Side-chain edits to a nanobody modelled against SALLE_v1c06640

The target is the UPF0122 protein SALLE_v1c06640 from Spiroplasma, or possibly one domain of it.

Target sequence: MTSNFEKNDHVIELFDIYKNFLTTKQKQYFEFYFFEDFSLQEIAEEHQISRAAVSDSIKNAIKLLEECEEKVKLLKITQSIRNILEEYKDDADNKIKELINKIEKEI

Starting nanobody, numbered sequentially rather than by an antibody scheme: EVQLVESGGGLVQAGGSLRLFCAASGFSVSRYLIAWLRQAPGKRREWVALITITGGAYYADSVKDRFTISRDNAKNTVSLQMNSLKPEDTAIYFCARRISSNKLLWGQGTQVTVSS

Structure prediction before any mutation:
């Protein structure tokens, strides 16, 4: 059986970047589902709401995270910069290696 | 060909520490979400920790504040520092990344045994 994390690593990347745009409830339900591997039913029982309401909250959270990335593209930009840095690592002298290291710390 | 190789496992007394290493070949660890998972005998595989492309670290509740995941881009490795080990941490530990929507790349694993 595959954990919820194993199916959804892209959404976890977006959550890491954009989680502060989610409501407290959206963040809690997302964390229980993806990080604690709770079922939708278990989250619903714990919070005394319907399974459908939990499912809708998680779906809406994911949609918001995807909309943030569509507009801001911070994950895409970070990936692109890392790809460029990888092109130079093997051929870089010590100054360029230090520059690469400094850039990697910021992104 | 892409590979992950886990190392650093062993026998340790409860309360002790151990550091695991995940060495990648054929791809850069800086470009993928990397996770540690573990499986104890007769139990299902569970996730332990993950590190995102942008450096965010996340942990299962059972290991939070005791384990630390980190990435070394120069060595192309991900490590898991395990402190305050308990007998219930005994398991085979695997590092993993996704290669397709339904498939993980992971190695042979490294055994961690925590004695009381």
């Amino acid at each position: 059986m595959t954990s919820n994390f194993e199916k959804n690593d892209h959404v976890i990347e977006l959550f890491d970047i954009y989680k502060n745009f989610l409501t407290t409830k959206q963040k809690q339900y997302f964390e229980f589902y993806f990080f604690e591997d709770f079922s939708l039913q278990e989250i619903a029982e714990e919070h005394q709401i319907s399974r459908a309401a939990v499912s809708d909250s998680i779906k809406n959270a994911i949609k918001l995270l995807e909309e943030c990335e569509e507009k801001v593209k911070l994950l895409k930009i970070t990936q692109s910069i890392r790809n460029i840095l990888e092109e130079y690592k093997d051929d870089a002298d010590n100054k360029i290696k230090e520059l690469i290291n400094k850039i990697e710390k910021e992104i | 060909e892409v590979q992950l190789v886990e190392s650093g496992g062993g026998l340790v007394q409860a309360g002790g520490s151990l550091r695991l290493f995940c060495a990648a070949s054929g791809f850069s660890v800086s470009r993928y979400l990397i996770a540690w998972l573990r499986q104890a005998p007769g139990k299902r595989r569970e996730w332990v920790a993950l590190i995102t492309i942008t450096g965010g670290a996340y942990y299962a509740d059972s290991v939070k504040d005791r384990f630390t995941i980190s990435r070394d881009n120069a060595k192309n490795t991900v490590s898991l520092q395990m402190n305050s080990l308990k007998p219930e941490d005994t398991a085979i530990y695997f590092c993993a990344r996704r290669i397709s929507s339904n498939k993980l790349l992971w190695g042979q694993g490294t055994q961690v045994t925590v004695s009381s």

All structures and outcomes described here are computed predictions, and none rests on a measurement of binding.

The first round makes Ile53Pro and Thr54Arg in the binder's CDR2, and the variant comes out ahead of the starting design in the prediction. Thr54 hydrogen-bonds to target Asp16, whereas Arg54 forms a salt bridge with it and still lies against Ile17. Proline, which has no backbone NH, gives up the backbone hydrogen bonds of Ile53 but rests on target Glu13 and Arg82. Pairing a positive charge with an acidic helix plausibly supplies the gain, though neither edit is tested alone. This design becomes the template.

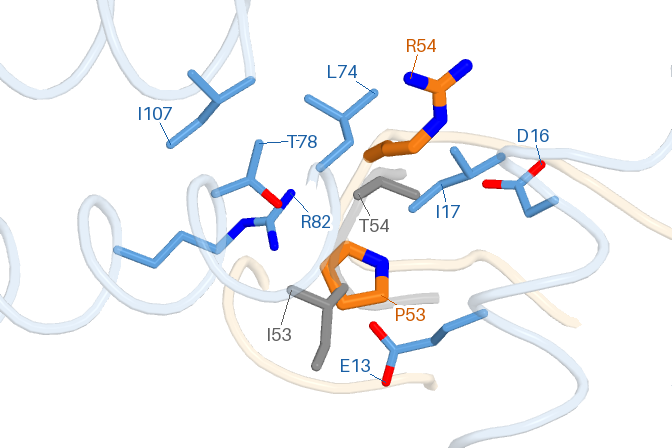
Ile53Pro and Thr54Arg near target Glu13, Asp16, Ile17 and Arg82, with old side chains gray, new ones orange and target residues blue. Here and below, any dashes link polar atoms that lie close in one sampled model; a bond that most other predictions lack is treated as absent in the text.

Ser28Thr and Ser30Thr, both in CDR1, come out far behind in the second round, and the template stands. Ser28 hydrogen-bonds to target Glu86 and Lys89, and Ser30 to Glu104; the threonines keep only the bond to Glu86. Their added methyl groups may make the hydroxyls harder to position.

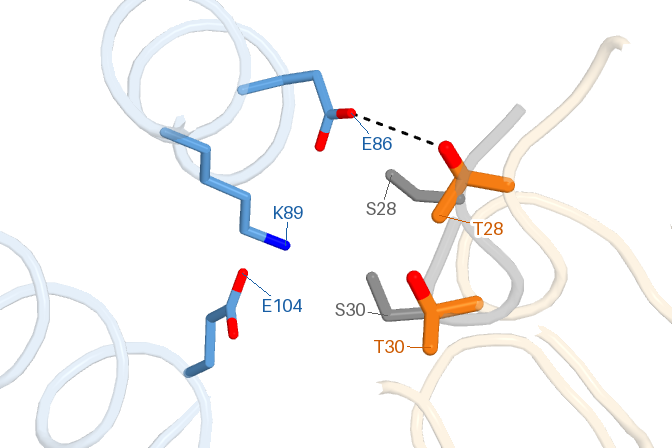
Ser28Thr and Ser30Thr with target Glu86, Lys89 and Glu104.

The third round combines Arg31Asn in CDR1 with Leu104Arg in CDR3, and the prediction puts it far ahead. Asn31 hydrogen-bonds to target Glu86, where the arginine bonded to Asn83. Leu104 only lay against target Glu6, but Arg104 makes a salt bridge with Asp37, in a target loop. A charge seems better suited than a hydrocarbon to these acidic surroundings, although the two edits share the credit. Both enter the template.

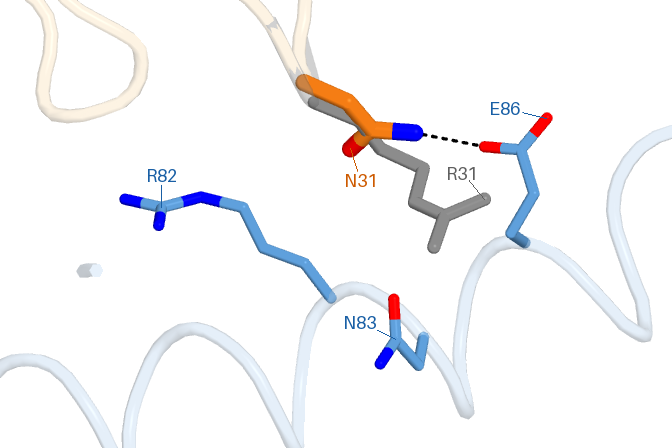
Arg31Asn with target Arg82, Asn83 and Glu86.

Changing the same positions again, with Asn31Trp and Arg104Asn, leaves the design far behind. Trp31 leans on target Arg82 and Asn83 instead of bonding to Glu86, and the short, neutral Asn104 loses the bridge to Asp37 and only grazes Glu6. The binder shifts on the target, and neither edit is kept.

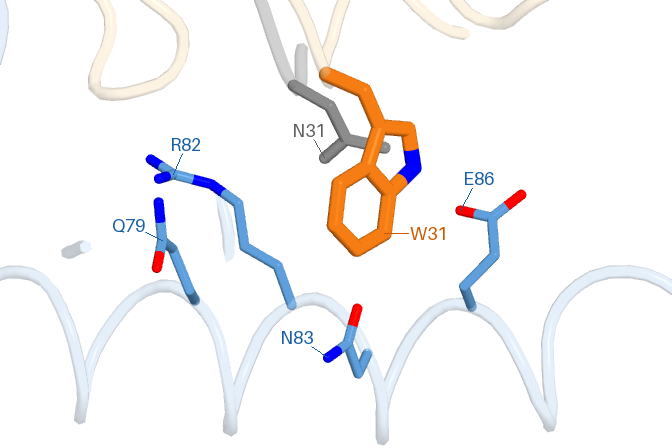
Asn31Trp with target Gln79, Arg82, Asn83 and Glu86.

In the fifth round, Pro53Trp and Arg104Tyr come out far behind the template and are dropped. Trp53 covers more of the target than proline, adding Leu75, Thr78 and Gln79, but Tyr104 scarcely reaches Asp37, and the binder's Arg54 loses its bridge to Asp16. The extra packing apparently cannot repay the lost charge pairs.

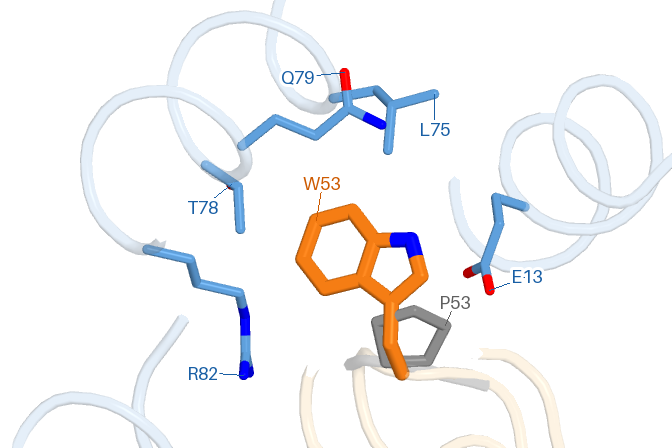
Pro53Trp with target Glu13, Leu75, Thr78, Gln79 and Arg82.

Ser28Thr paired with Arg54Ser also falls far behind in the prediction. Thr28 loses the hydrogen bond to target Glu86, while Ser54 gives up Asp16 and Ile17 for a glancing contact with Arg82. The binder's Ser30 and Asn31 lose their bonds too, so the cost may be spread over both loops. The template is unchanged.

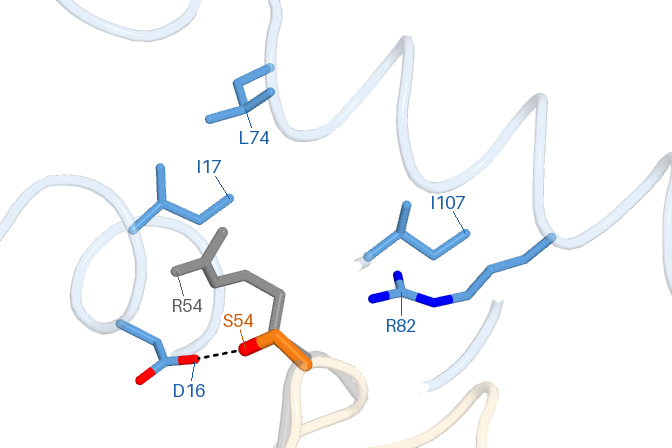
Arg54Ser with target Asp16, Ile17 and Arg82.

The seventh round, Ser28Tyr with Arg98Asn in CDR3, comes out about level and is not adopted. Tyr28 trades serine's bond to target Glu86 for one to Asp90 and lies along Glu86 and Lys89. Asn98 loses arginine's salt bridge to target Asp9, but it and the neighbouring Ile99 bond to Asp9 through their backbones. Gains and losses may simply cancel.

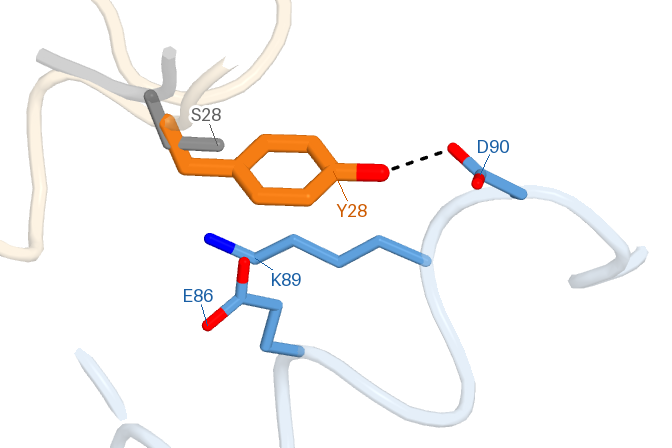
Ser28Tyr with target Glu86, Lys89 and Asp90.

With Leu33Ile in CDR1 and Pro53Ile, which restores the starting residue, the design comes out ahead. Ile33 keeps leucine's contacts with target Asp9 and Ile12, adds Glu13, and makes a backbone hydrogen bond to Asp9. Ile53 loses proline's contact with Arg82 but bonds to Glu13 through its backbone, as Arg54 now does. In CDR3, Arg98 bridges to target Asp37 and Ser101 bonds to the backbone of Lys7. The binder's Ser28 and Ser30 lose their hydrogen bonds, so a closer fit along the Asp9 to Glu13 helix seems to matter more. The template takes both edits.

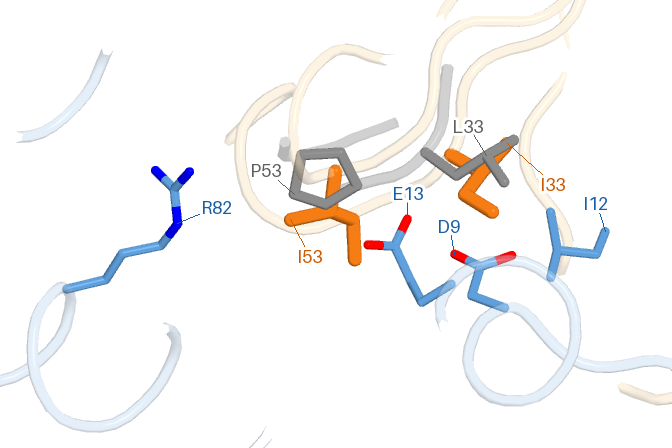
Leu33Ile and Pro53Ile with target Asp9, Ile12, Glu13 and Arg82.

The ninth round introduces Thr52Glu in CDR2 and Ser101Tyr in CDR3; it comes out far behind and is discarded. The variant cannot be placed reliably on the target, so its contacts are unknown. In the template, Thr52 hydrogen-bonds to target Asp16, which would probably repel a glutamate, and Ser101 sits against Glu6 and Lys7, where a ring may not fit.

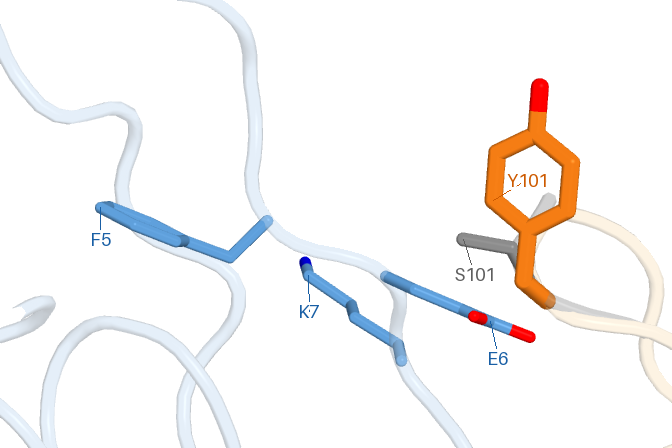
Ser101Tyr, laid onto the template's pose, with target Phe5, Glu6 and Lys7.

Arg54Thr and Tyr58Leu, both in CDR2, leave the prediction about even, and the template stays. Thr54 loses the bridge to target Asp16 but bonds to Glu13 and Arg82. Leu58 cannot make tyrosine's hydrogen bonds to Asp16 and Lys19, yet still fits against them and against Phe15 and Phe35. New contacts elsewhere, including the binder's Leu50 on target Ile12, may compensate. Neither Arg54 nor the Tyr58 hydroxyl therefore appears indispensable.

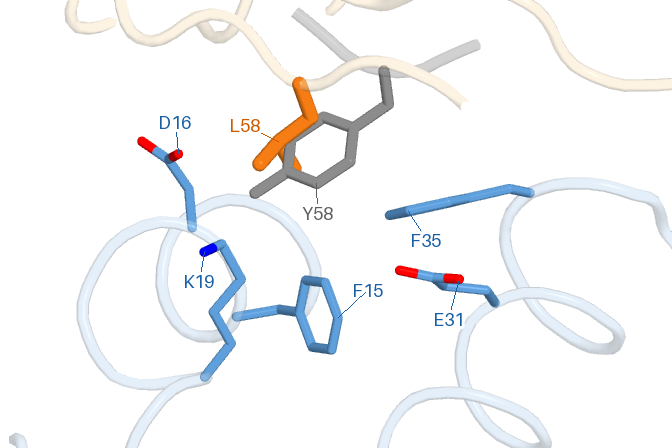
Tyr58Leu with target Phe15, Asp16, Lys19 and Phe35.

Leu50Met in CDR2 and Arg98Thr put the eleventh round behind the template. Met50 keeps leucine's contact with target Phe35 and adds Ile12, while Thr98 exchanges the Asp37 salt bridge and the Lys7 contact for a hydrogen bond to Asp9. The binder moves, and its Ile33, Arg54 and Ser101 each lose a hydrogen bond, which probably outweighs the added packing. The edits are set aside.

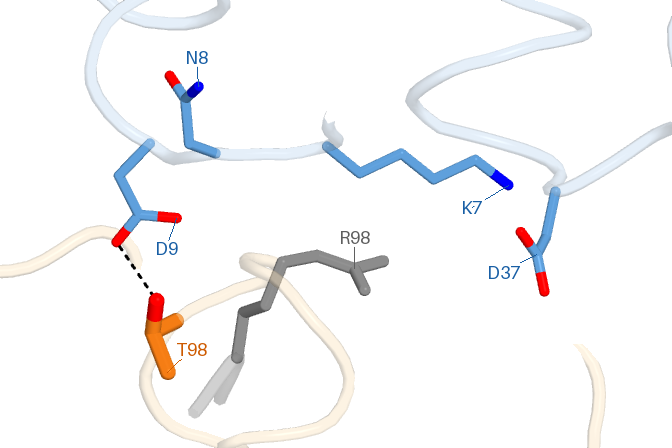
Arg98Thr with target Lys7, Asn8, Asp9 and Asp37.

Arg54Thr returns with Arg104Leu, and this pair comes out far behind and is not retained. Thr54 holds target Asp16 by a hydrogen bond rather than a salt bridge, and Leu104 finds no lasting partner. The binder shifts, its Arg98 also leaves Asp37, and its framework Arg44 parts from target Glu42. Since Thr54 is tolerated alongside Leu58, the loss of Arg104 is the likelier cause.

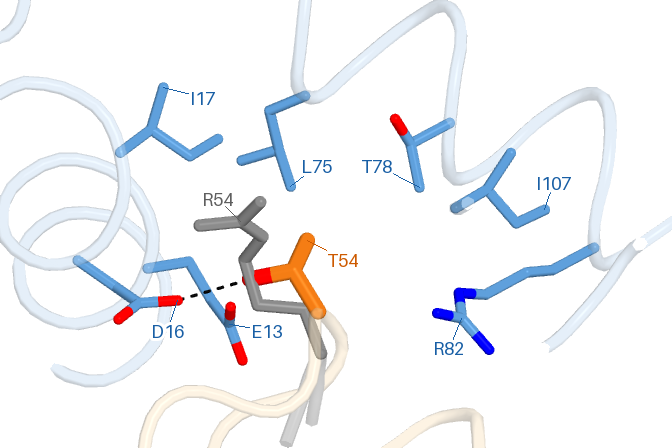
Arg54Thr with target Glu13, Asp16, Ile17 and Arg82.

In the thirteenth round the prediction places Tyr58Asn and Arg98Thr far behind, leaving the template as it is. Asn58 preserves the hydrogen bonds to target Asp16 and Lys19 but loses the packing on Phe15 and Phe35. Thr98 leaves Asp37 and only brushes Asp9, and the binder is displaced. Comparison with Leu58 suggests that nonpolar contact matters more than hydrogen bonding at position 58, although the accompanying edits differ.

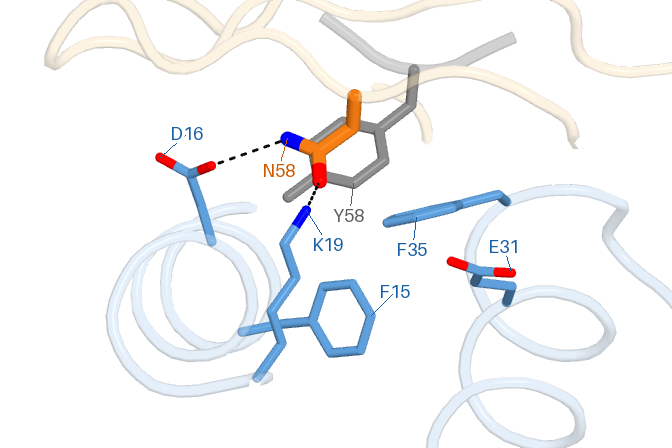
Tyr58Asn with target Phe15, Asp16, Lys19 and Phe35.

Tyr32Glu in CDR1 and Gly56Lys in CDR2 come out far behind and are not kept. Both original residues lie at the margin of the interface. Glu32 now brings a negative charge close to target Asp9, and Lys56 rests on Asp16 without forming a salt bridge. Repulsion may explain why the binder's adjacent Ile33 loses its backbone bond to Asp9.

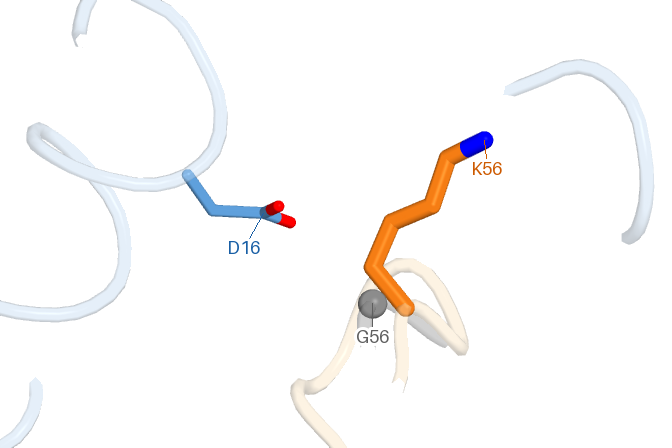
Gly56Lys with target Asp16.

The fifteenth round, Arg54Tyr with Ser101Gln, lands far behind in the prediction, and the template holds. Tyr54 abandons target Glu13, Asp16 and Ile17 for Leu75, Thr78 and Arg82. Gln101 still touches Glu6 but lacks serine's bond to the Lys7 backbone. Each edit removes polar anchoring, which packing alone seems not to replace.

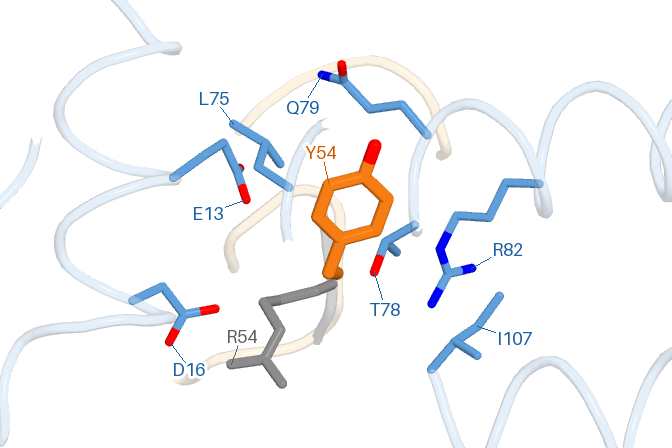
Arg54Tyr with target Glu13, Asp16, Leu75, Thr78 and Arg82.

Arg98Ile together with Arg104Gly leaves the design far behind, and both are dropped. No dependable arrangement of the complex emerges. These are the two binder arginines that pair with target Asp37, and removing both plausibly deprives CDR3 of its main hold.

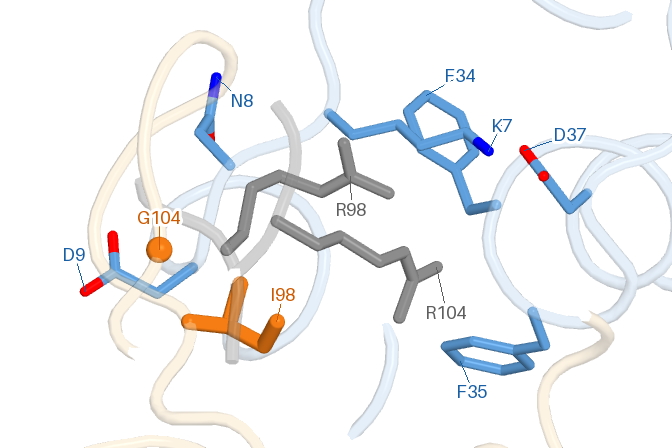
Arg98Ile and Arg104Gly with target Lys7, Asp9 and Asp37.

Ile33Val and Arg98Tyr come out behind in the seventeenth round and are not adopted. The smaller Val33 keeps its contacts with target Asp9 and Ile12 but loses Glu13 and the backbone bond to Asp9. Tyr98 lies on Ile12 instead of pairing with Asp37, and the binder's Ser101 loses its bond to Lys7. Both loops appear less firmly held.

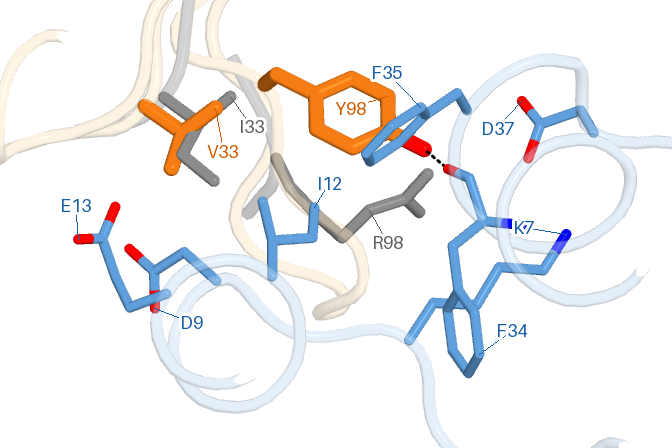
Ile33Val and Arg98Tyr with target Lys7, Asp9, Ile12, Glu13 and Asp37.

The best design overall is the template from the eighth round, which carries Arg31Asn, Leu33Ile, Thr54Arg and Leu104Arg. It comes out far ahead of the starting nanobody, and its interface is predicted with confidence.

Final sequence: EVQLVESGGGLVQAGGSLRLFCAASGFSVSNYIIAWLRQAPGKRREWVALITIRGGAYYADSVKDRFTISRDNAKNTVSLQMNSLKPEDTAIYFCARRISSNKRLWGQGTQVTVSS

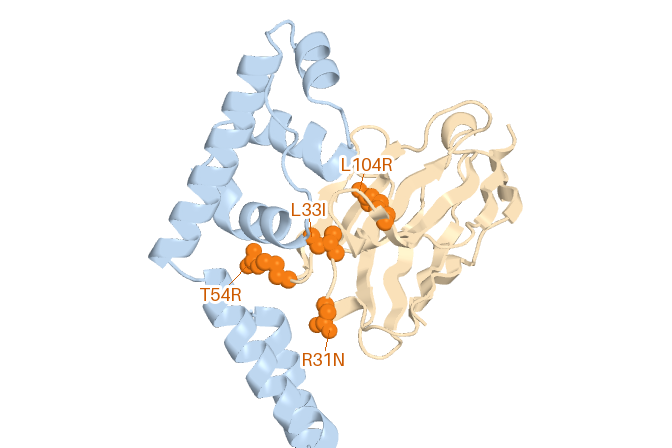
The whole final complex, with the target pale blue, the binder pale orange and the side chains that differ from the start as orange spheres.

The predictions favor a binder that meets this target's acidic residues with well-placed positive charges. Arg104, paired with target Asp37, has the most consistent support: every variant replacing it falls far behind, though always with a second edit. Arg98 shares that aspartate, and Arg54 and framework Arg44 pair with target Asp16 and Glu42. Positions 54 and 98 allow some latitude, since Thr54 and Asn98 each appear in a variant that comes out level.

Along the target helix from Asp9 to Lys19, the predictions favor isoleucines at binder positions 33 and 53, with backbone bonds to Asp9 and Glu13, and a small hydroxyl-bearing residue at 52 facing Asp16. Position 58 appears to need a nonpolar surface, tyrosine or leucine, against target Phe15 and Phe35, the latter also covered by the binder's Trp47 and Leu50. A small polar side chain at 101 suits the backbone of target Lys7. The predictions disfavor designs that put acidic residues near target Asp9 or Asp16, strip the positive charge facing Asp37, or trade polar anchors for bulky rings at binder positions 31, 54 or 101.